Student: The target is phosphoserine phosphatase 1 from Alphaproteobacteria: MNNIIFIRHAETEWNLLGLIQGLTDVPICKEGEANACKWKLNLSNYTLWSSPLQRAVKTAEIVFSRKPKIEKSLIEMNWGDWEGKKLTDLRKKFGEKMLANENLGLDMRPKNGETPREVQNRILNWIKTIERYGNNHVCVTHKGVIRSVIALATDWKMIGKIPIKIEYGFAYSFNFSGVKELTYSSTIPLI
The starting minibinder is: MSEAAKILLELLREYNEKYPSYMEVETEKDYEDYHEYLVRVFAKQNGLPVTDELVEEVVKVYMSE

A model of the two together, with the target as the first chain:
């Protein structure tokens, strides 16, 4: 029995401004840091992982009071040319072409970026390798990764309403068997 | 309201029943902007006027529901 828990990094200035971040290495803001200091996860005997991006690393260090293992597969979705821009501005600029792209769901692609399906693939490949580090895993990562994992663990194809709401101050728990199967277990409040 | 506004309102209701996802929609302003965007796309697709007045009318009615 293996358990993997995903936590979204604390708020950044770009979250407050509504800007798409992707691979752009934006740090957490003061408000995000203050909120993350209140987060607690009641779990023992787990391996702590983080995306290589500083917003995830810093969040992990604040919440867990130790350095995480860095895992490149946990990096945010590459949002390509959309990074630093507001989604609303992109929609206005590209009109129905943007809507058609968004409606591809798992195969939606920012120009010069990744699809959610490509994110799923790198997460699945990584998960197959982590049993040697124990049965329980905690990952500090990004909304794009967590959305992609939710789609992987459910029937949701990233079209229509997400079945599991992603909010700051919550952890998202999944079970895996070491084969290519993830199932959603629970949402855990961190406050 | 106009015939065009009735058509657009119905299209918006049908779309949101099937696709209620608002990626990165956090505020009431974001919800308004998203729905204006949808109405403009639907108007263009259906050969209807794409005017600020029509779009605002449809969105105001929808958001008041």
């Amino acid at each position: 029995m293996n358990n993997i828990i995903f936590i979204r990094h604390a708020e950044t200035e770009w979250n407050l401004l509504g800007l798409i971040q992707g691979l752009t290495d934006v740090p957490i803001c003061k408000e995000g840091e203050a909120n993350a200091c209140k987060w607690k996860l009641n779990l023992s005997n787990y391996t702590l992982w983080s995306s290589p991006l500083q917003r995830a690393v810093k969040t992990a260090e604040i919440v867990f009071s130790r350095k995480p293992k860095i895992e490149k597969s946990l990096i945010e979705m590459n949002w390509g040319d959309w990074e630093g821009k507001k989604l609303t501005d992109l929609r206005k600029k590209f009109g129905e072409k943007m809507l058609a792209n968004e409606n591809l769901g798992l195969d939606m692609r920012p120009k010069n970026g990744e699809t959610p399906r490509e994110v799923q693939n790198r997460i699945l490949n990584w998960i197959k390798t982590i049993e040697r580090y124990g049965n329980n895993h905690v990952c500090v990562t990004h909304k794009g990764v967590i959305r992609s994992v939710i789609a992987l663990a459910t029937d949701w194809k990233m079209i229509g309403k997400i079945p599991i709401k992603i909010e700051y101050g919550f952890a998202y728990s999944f079970n895996f068997s070491g084969v290519k199967e993830l199932t959603y277990s629970s949402t855990i409040p961190l406050i | 309201m106009s015939e065009a506004a009735k058509i657009l309102l119905e299209l918006l209701r049908e779309y949101n029943e099937k696709y209620p996802s608002y990626m990165e929609v956090e505020t009431e302003k974001d919800y308004e902007d998203y729905h204006e965007y949808l109405v403009r796309v639907f108007a263009k697709q259906n050969g209807l006027p794409v005017t600020d007045e029509l779009v605002e009318e449809v969105v105001k009615v929808y958001m008041s529901e």
How does it sit?

Tutor: Every structure and binding effect here is computed, not measured. The binder's Tyr15, in helix 1, hydrogen-bonds to target Asn103. The following loop lies against target residues 159 to 161, nestles Met23 among target Trp79, Leu87 and Arg147, and pairs Glu24 and Glu26 with target Lys143. Helix 2 covers target Arg91 and Leu99.

Student: What's the verdict on M23V with Q45Y? Met23 has those loop contacts, while Gln45, in helix 2, grazes target Glu96.

Tutor: Unfavorable: weaker predicted binding, with no reliable pose. Valine may lack methionine's reach, but either change could be responsible.

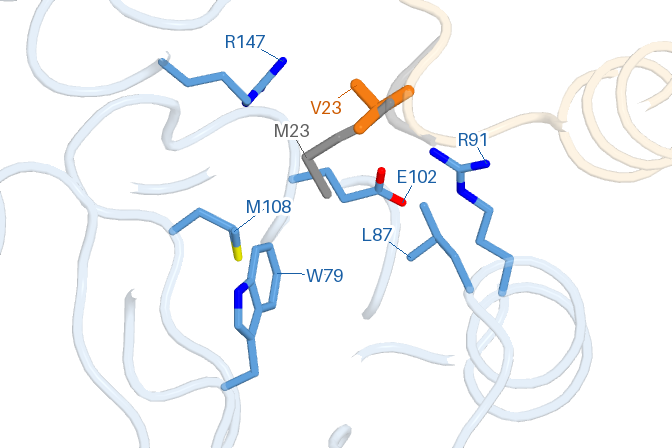
M23V laid onto the earlier pose near target Trp79, Leu87 and Arg147, with old side chains gray, new ones orange and target residues blue. Here and below, any dashes link polar atoms that lie close in one sampled model; the discussion ignores those that don't recur across predictions.

Student: How would you categorise D30W? Asp30, in helix 2, brushes target Thr88.

Tutor: Affinity-reducing, as modelled. The placement becomes uncertain, which so marginal a contact doesn't explain.

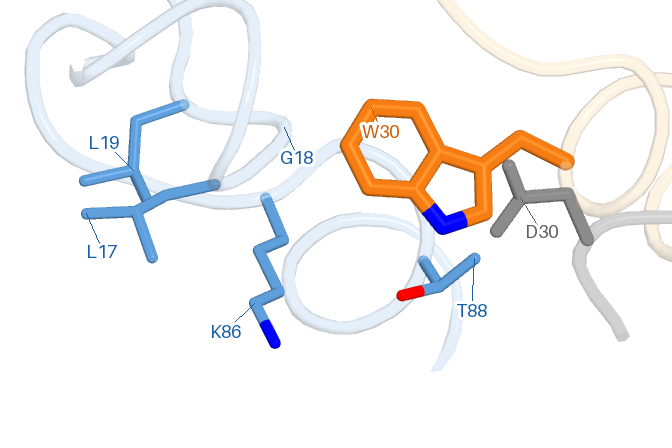
D30W near target Lys86 and Thr88.

Student: How does Q45S fare, shortening the residue that grazes target Glu96?

Tutor: About equally in prediction, so it isn't kept. Serine also skims Glu96, and binder Val41 adds target Gly95. Glutamine's length seems unimportant here.

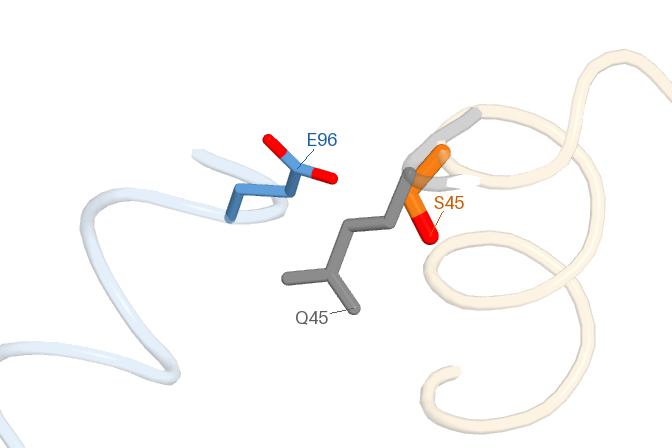
Q45S beside target Glu96.

Student: And Y19L, M23Y and V41Y? Besides Met23, these replace loop residue Tyr19, on target Ile159, and helix 2's Val41, on target Glu96 and Leu99.

Tutor: Unfavorable: predicted binding weakens, and no dependable pose emerges. The added rings may crowd the interface.

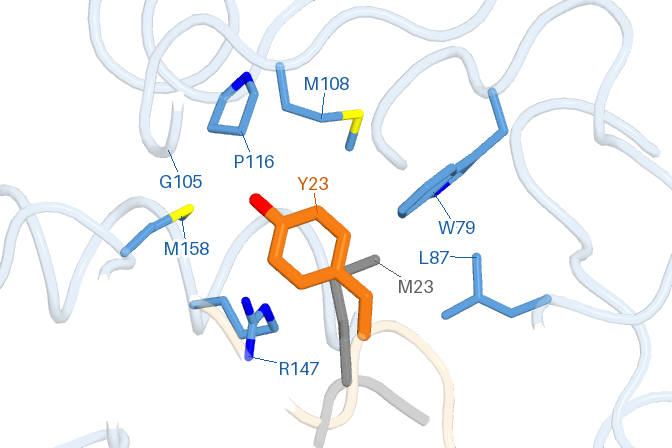
M23Y near target Trp79, Leu87 and Arg147.

Student: Which category fits M23G, E24P and Y34M? Met23's neighbor Glu24 touches target Leu87 and Lys143; helix 2's Tyr34 rests on target Arg91.

Tutor: Predicted to reduce affinity, without a convincing pose. A hydrophobic side chain, a charge and a ring disappear together, so the blame can't be divided.

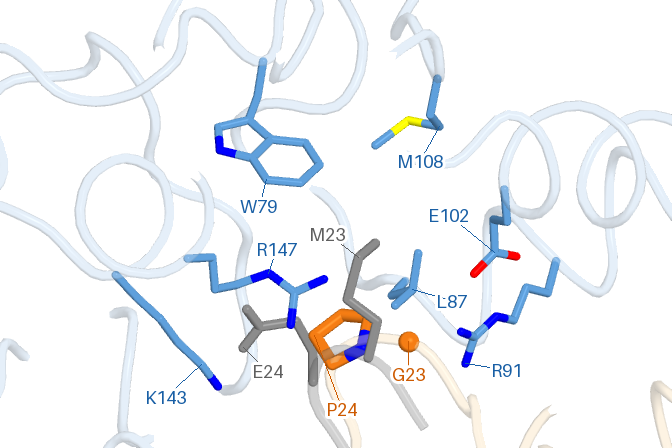
M23G and E24P laid onto the earlier pose near target Leu87 and Lys143.

Student: How do L38V and P49E fare? Leu38, in helix 2, touches target Leu99; Pro49, in a loop, has no lasting contact.

Tutor: Far better in prediction, making this the current lead. Val38 still meets Leu99, and Glu49 remains uninvolved. Binder Pro20 gains a backbone hydrogen bond with target Gly160, Tyr22 reaches Gly160 and Tyr31 reaches target Lys161, while Tyr19 leaves target Ile159. The binder may settle differently, though neither change is isolated.

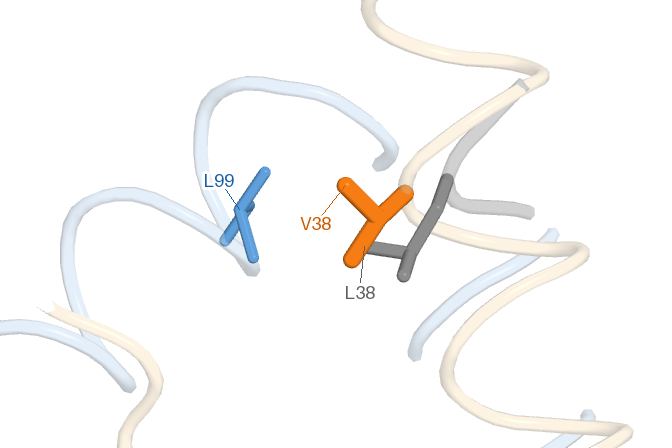
L38V beside target Leu99.

Student: What about K18G, Y22W and M23L? Helix 1's Lys18 grazes target Ile159, and the loop's Tyr22 covers target Gly160 and Lys161. Met23 now touches target Trp79, Trp82, Leu87, Glu102 and Met108, its backbone bonding to target Arg91.

Tutor: Favorable: stronger predicted binding, and all three carry forward. Gly18 and Trp22 retain their partners; Leu23 keeps Leu87, Met108 and the backbone bond. Binder Ser21 gains a hydrogen bond to target Glu102's backbone, while Tyr31 loses its packing on Lys161. A broader ring or more compact hydrophobic side chain might help, but credit is unclear.

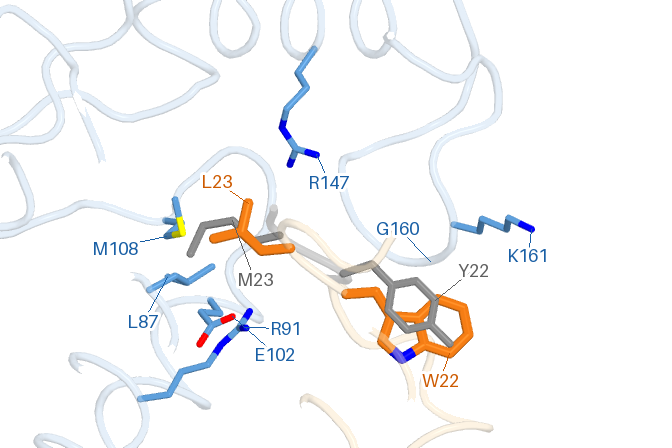
M23L and Y22W near target Leu87, Met108, Gly160 and Lys161.

Student: Where does Y15H fall? Tyr15 hydrogen-bonds to target Asn103.

Tutor: Affinity-reducing, by computation. Histidine rests on target Leu99 without that bond, probably being too short, although binder Tyr19 regains target Ile159.

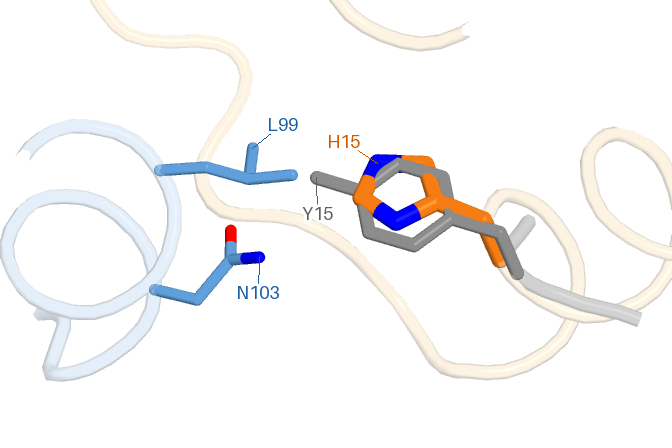
Y15H near target Leu99 and Asn103.

Student: How does Y37W compare? In helix 2, Tyr37 touches target Arg91, Gly95 and Leu99, hydrogen-bonding to the backbones of the latter two.

Tutor: It is predicted to fare better and becomes the current lead. Tryptophan bonds to Arg91's backbone instead and lies against target Arg91, Met98, Leu99 and Glu102. Its larger ring probably fills this patch better while still offering a hydrogen-bond donor.

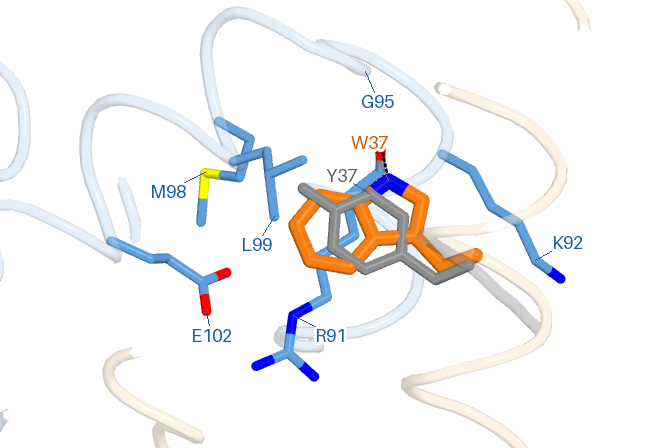
Y37W among target Arg91, Met98, Leu99 and Glu102.

Student: What's the verdict on Y34E, replacing the ring on target Arg91?

Tutor: Unfavorable: much weaker predicted binding, although glutamate still touches Arg91 and forms a salt bridge with it. Binder Tyr19 and Val41 also pick up target Ile159 and Leu99, respectively. An aromatic face probably suits this arginine better than a charge that must shed water.

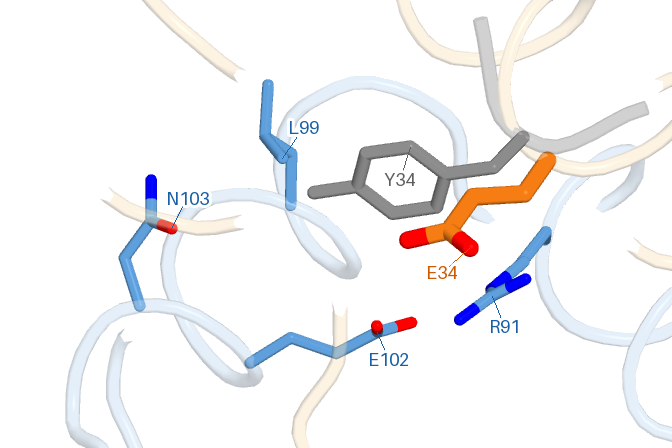
Y34E beside target Arg91.

Student: How would you class P20A, E24I and E26R? In the loop, Pro20's backbone bonds to target Gly160, both glutamates pair with target Lys143, and Glu24 touches target Leu87.

Tutor: Strongly affinity-reducing in prediction, with no trustworthy pose. Replacing both acids, one with a positive charge, plausibly repels Lys143; losing proline may also loosen the loop.

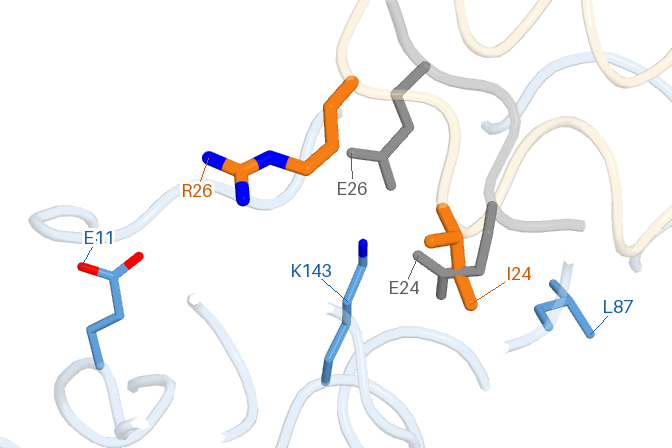
E24I and E26R laid onto the earlier pose near target Leu87 and Lys143.

Student: How does L23Y fare? Leu23 currently touches target Trp79, Leu87, Glu102 and Met108, with its backbone bond to target Arg91.

Tutor: Far worse, as modelled. Tyrosine meets target Ile20 and Trp79, losing the rest. Binder Tyr15 leaves target Leu99, and Ser21 loses its backbone bond to target Asn103. The ring seems too bulky for leucine's niche, shifting the binder.

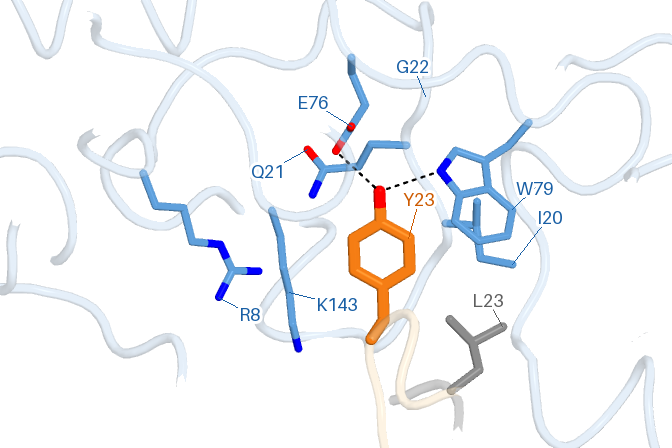
L23Y near target Ile20 and Trp79, with the old binder laid onto the new pose.

Student: And Y19R with L23Q? Tyr19 now rests on target Gly160, and Leu23 sits as before.

Tutor: Unfavorable: much weaker computed binding. Arg19 touches target Ile159. Gln23 keeps Glu102, Met108 and the backbone bond, and hydrogen-bonds to target Arg147, but loses Trp79 and Leu87. Binder Ser21 adds target Met158 and Ile159. New polar bonds may not repay lost hydrophobic packing, though either change could be the cause.

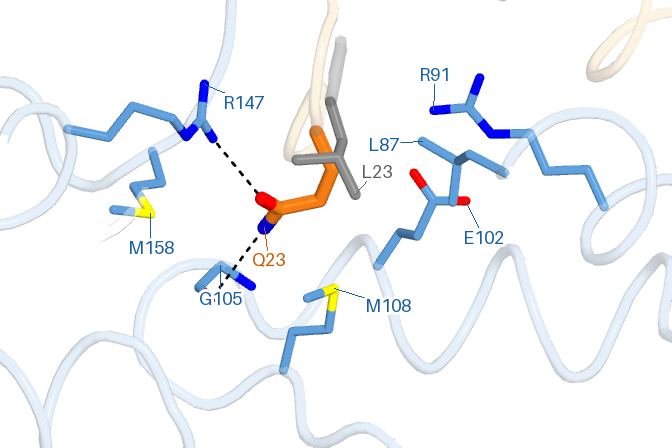
L23Q near target Glu102, Met108 and Arg147.

Student: Which category fits Y31W? Tyr31, in helix 2, only skims target Lys161.

Tutor: Affinity-enhancing in prediction, so it joins the current lead. Trp31 has no persistent target contact, though binder Val41 gains target Leu99. The contacts don't really explain the improvement.

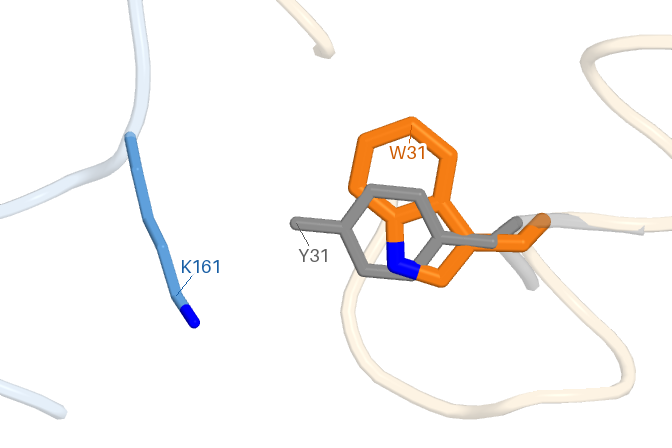
Y31W near target Lys161.

Student: How does V41Y fare alone? Val41 lies against target Gly95, Glu96 and Leu99.

Tutor: Far worse in prediction, with no reliable placement. Helix 2 probably approaches the target too closely here to accommodate a ring.

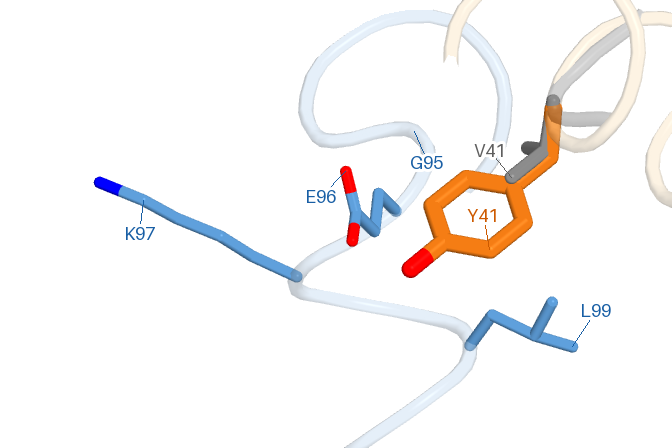
V41Y laid onto the earlier pose near target Gly95, Glu96 and Leu99.

Student: What about L23P, Y34I and Q45L? Leu23 touches target Leu87, Glu102 and Met108 and bonds to target Arg91, Tyr34 covers Arg91, and Gln45 now hydrogen-bonds to target Glu96.

Tutor: Unfavorable: much weaker predicted binding and an uncertain pose. Proline could distort the loop, isoleucine lacks the ring, and leucine's side chain cannot hydrogen-bond; their separate effects are unknown.

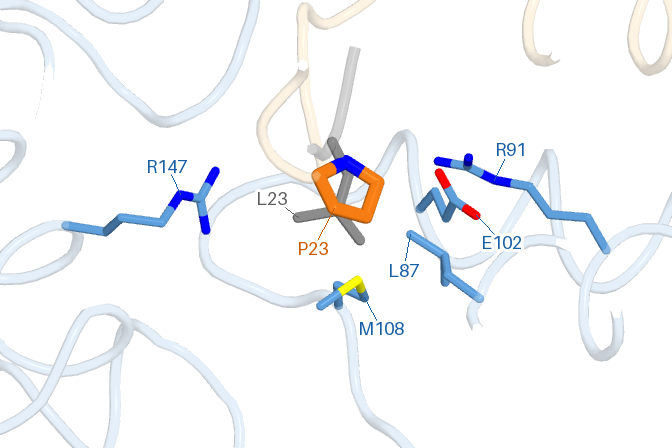
L23P laid onto the earlier pose near target Leu87, Arg91 and Met108.

Student: Which design is best overall?

Tutor: The one combining K18G, Y22W, M23L, Y31W, Y37W, L38V and P49E. It is predicted to bind far better than the start, with a confidently modelled interface: MSEAAKILLELLREYNEGYPSWLEVETEKDWEDYHEWVVRVFAKQNGLEVTDELVEEVVKVYMSE

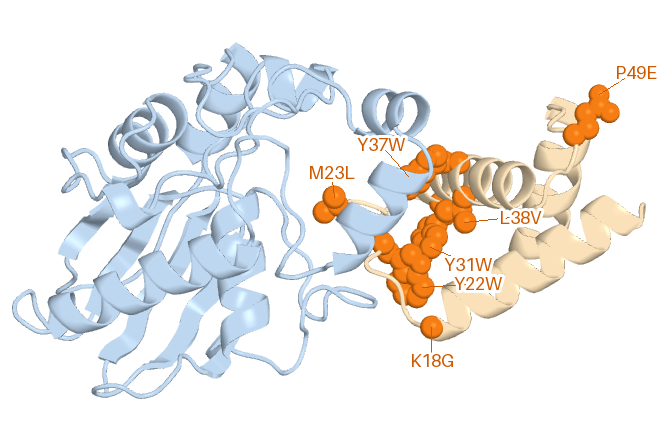
The final complex, target pale blue and binder pale orange, with changed side chains as orange spheres.

Student: So what does this target want from a binder?

Tutor: The predictions favor a medium-sized hydrophobic residue such as leucine at binder position 23, against target Leu87 and Met108, and aromatics around target Arg91: tyrosine at 34 and tryptophan at 37. They also favor Tyr15 reaching target Asn103 and compact Val41 beside target Gly95.

The best model retains Pro20, Ser21 and Trp22 along the target surface and Glu24 and Glu26 by target Lys143, although none of these is tested alone. Val38, Glu49 and Trp31 accompany predicted gains for less obvious reasons, while position 45 tolerates serine in the starting design.

The predictions argue against tyrosine at 23 or 41, tryptophan at 30, histidine at 15, and trading the ring at 34 for glutamate, even when that creates a salt bridge.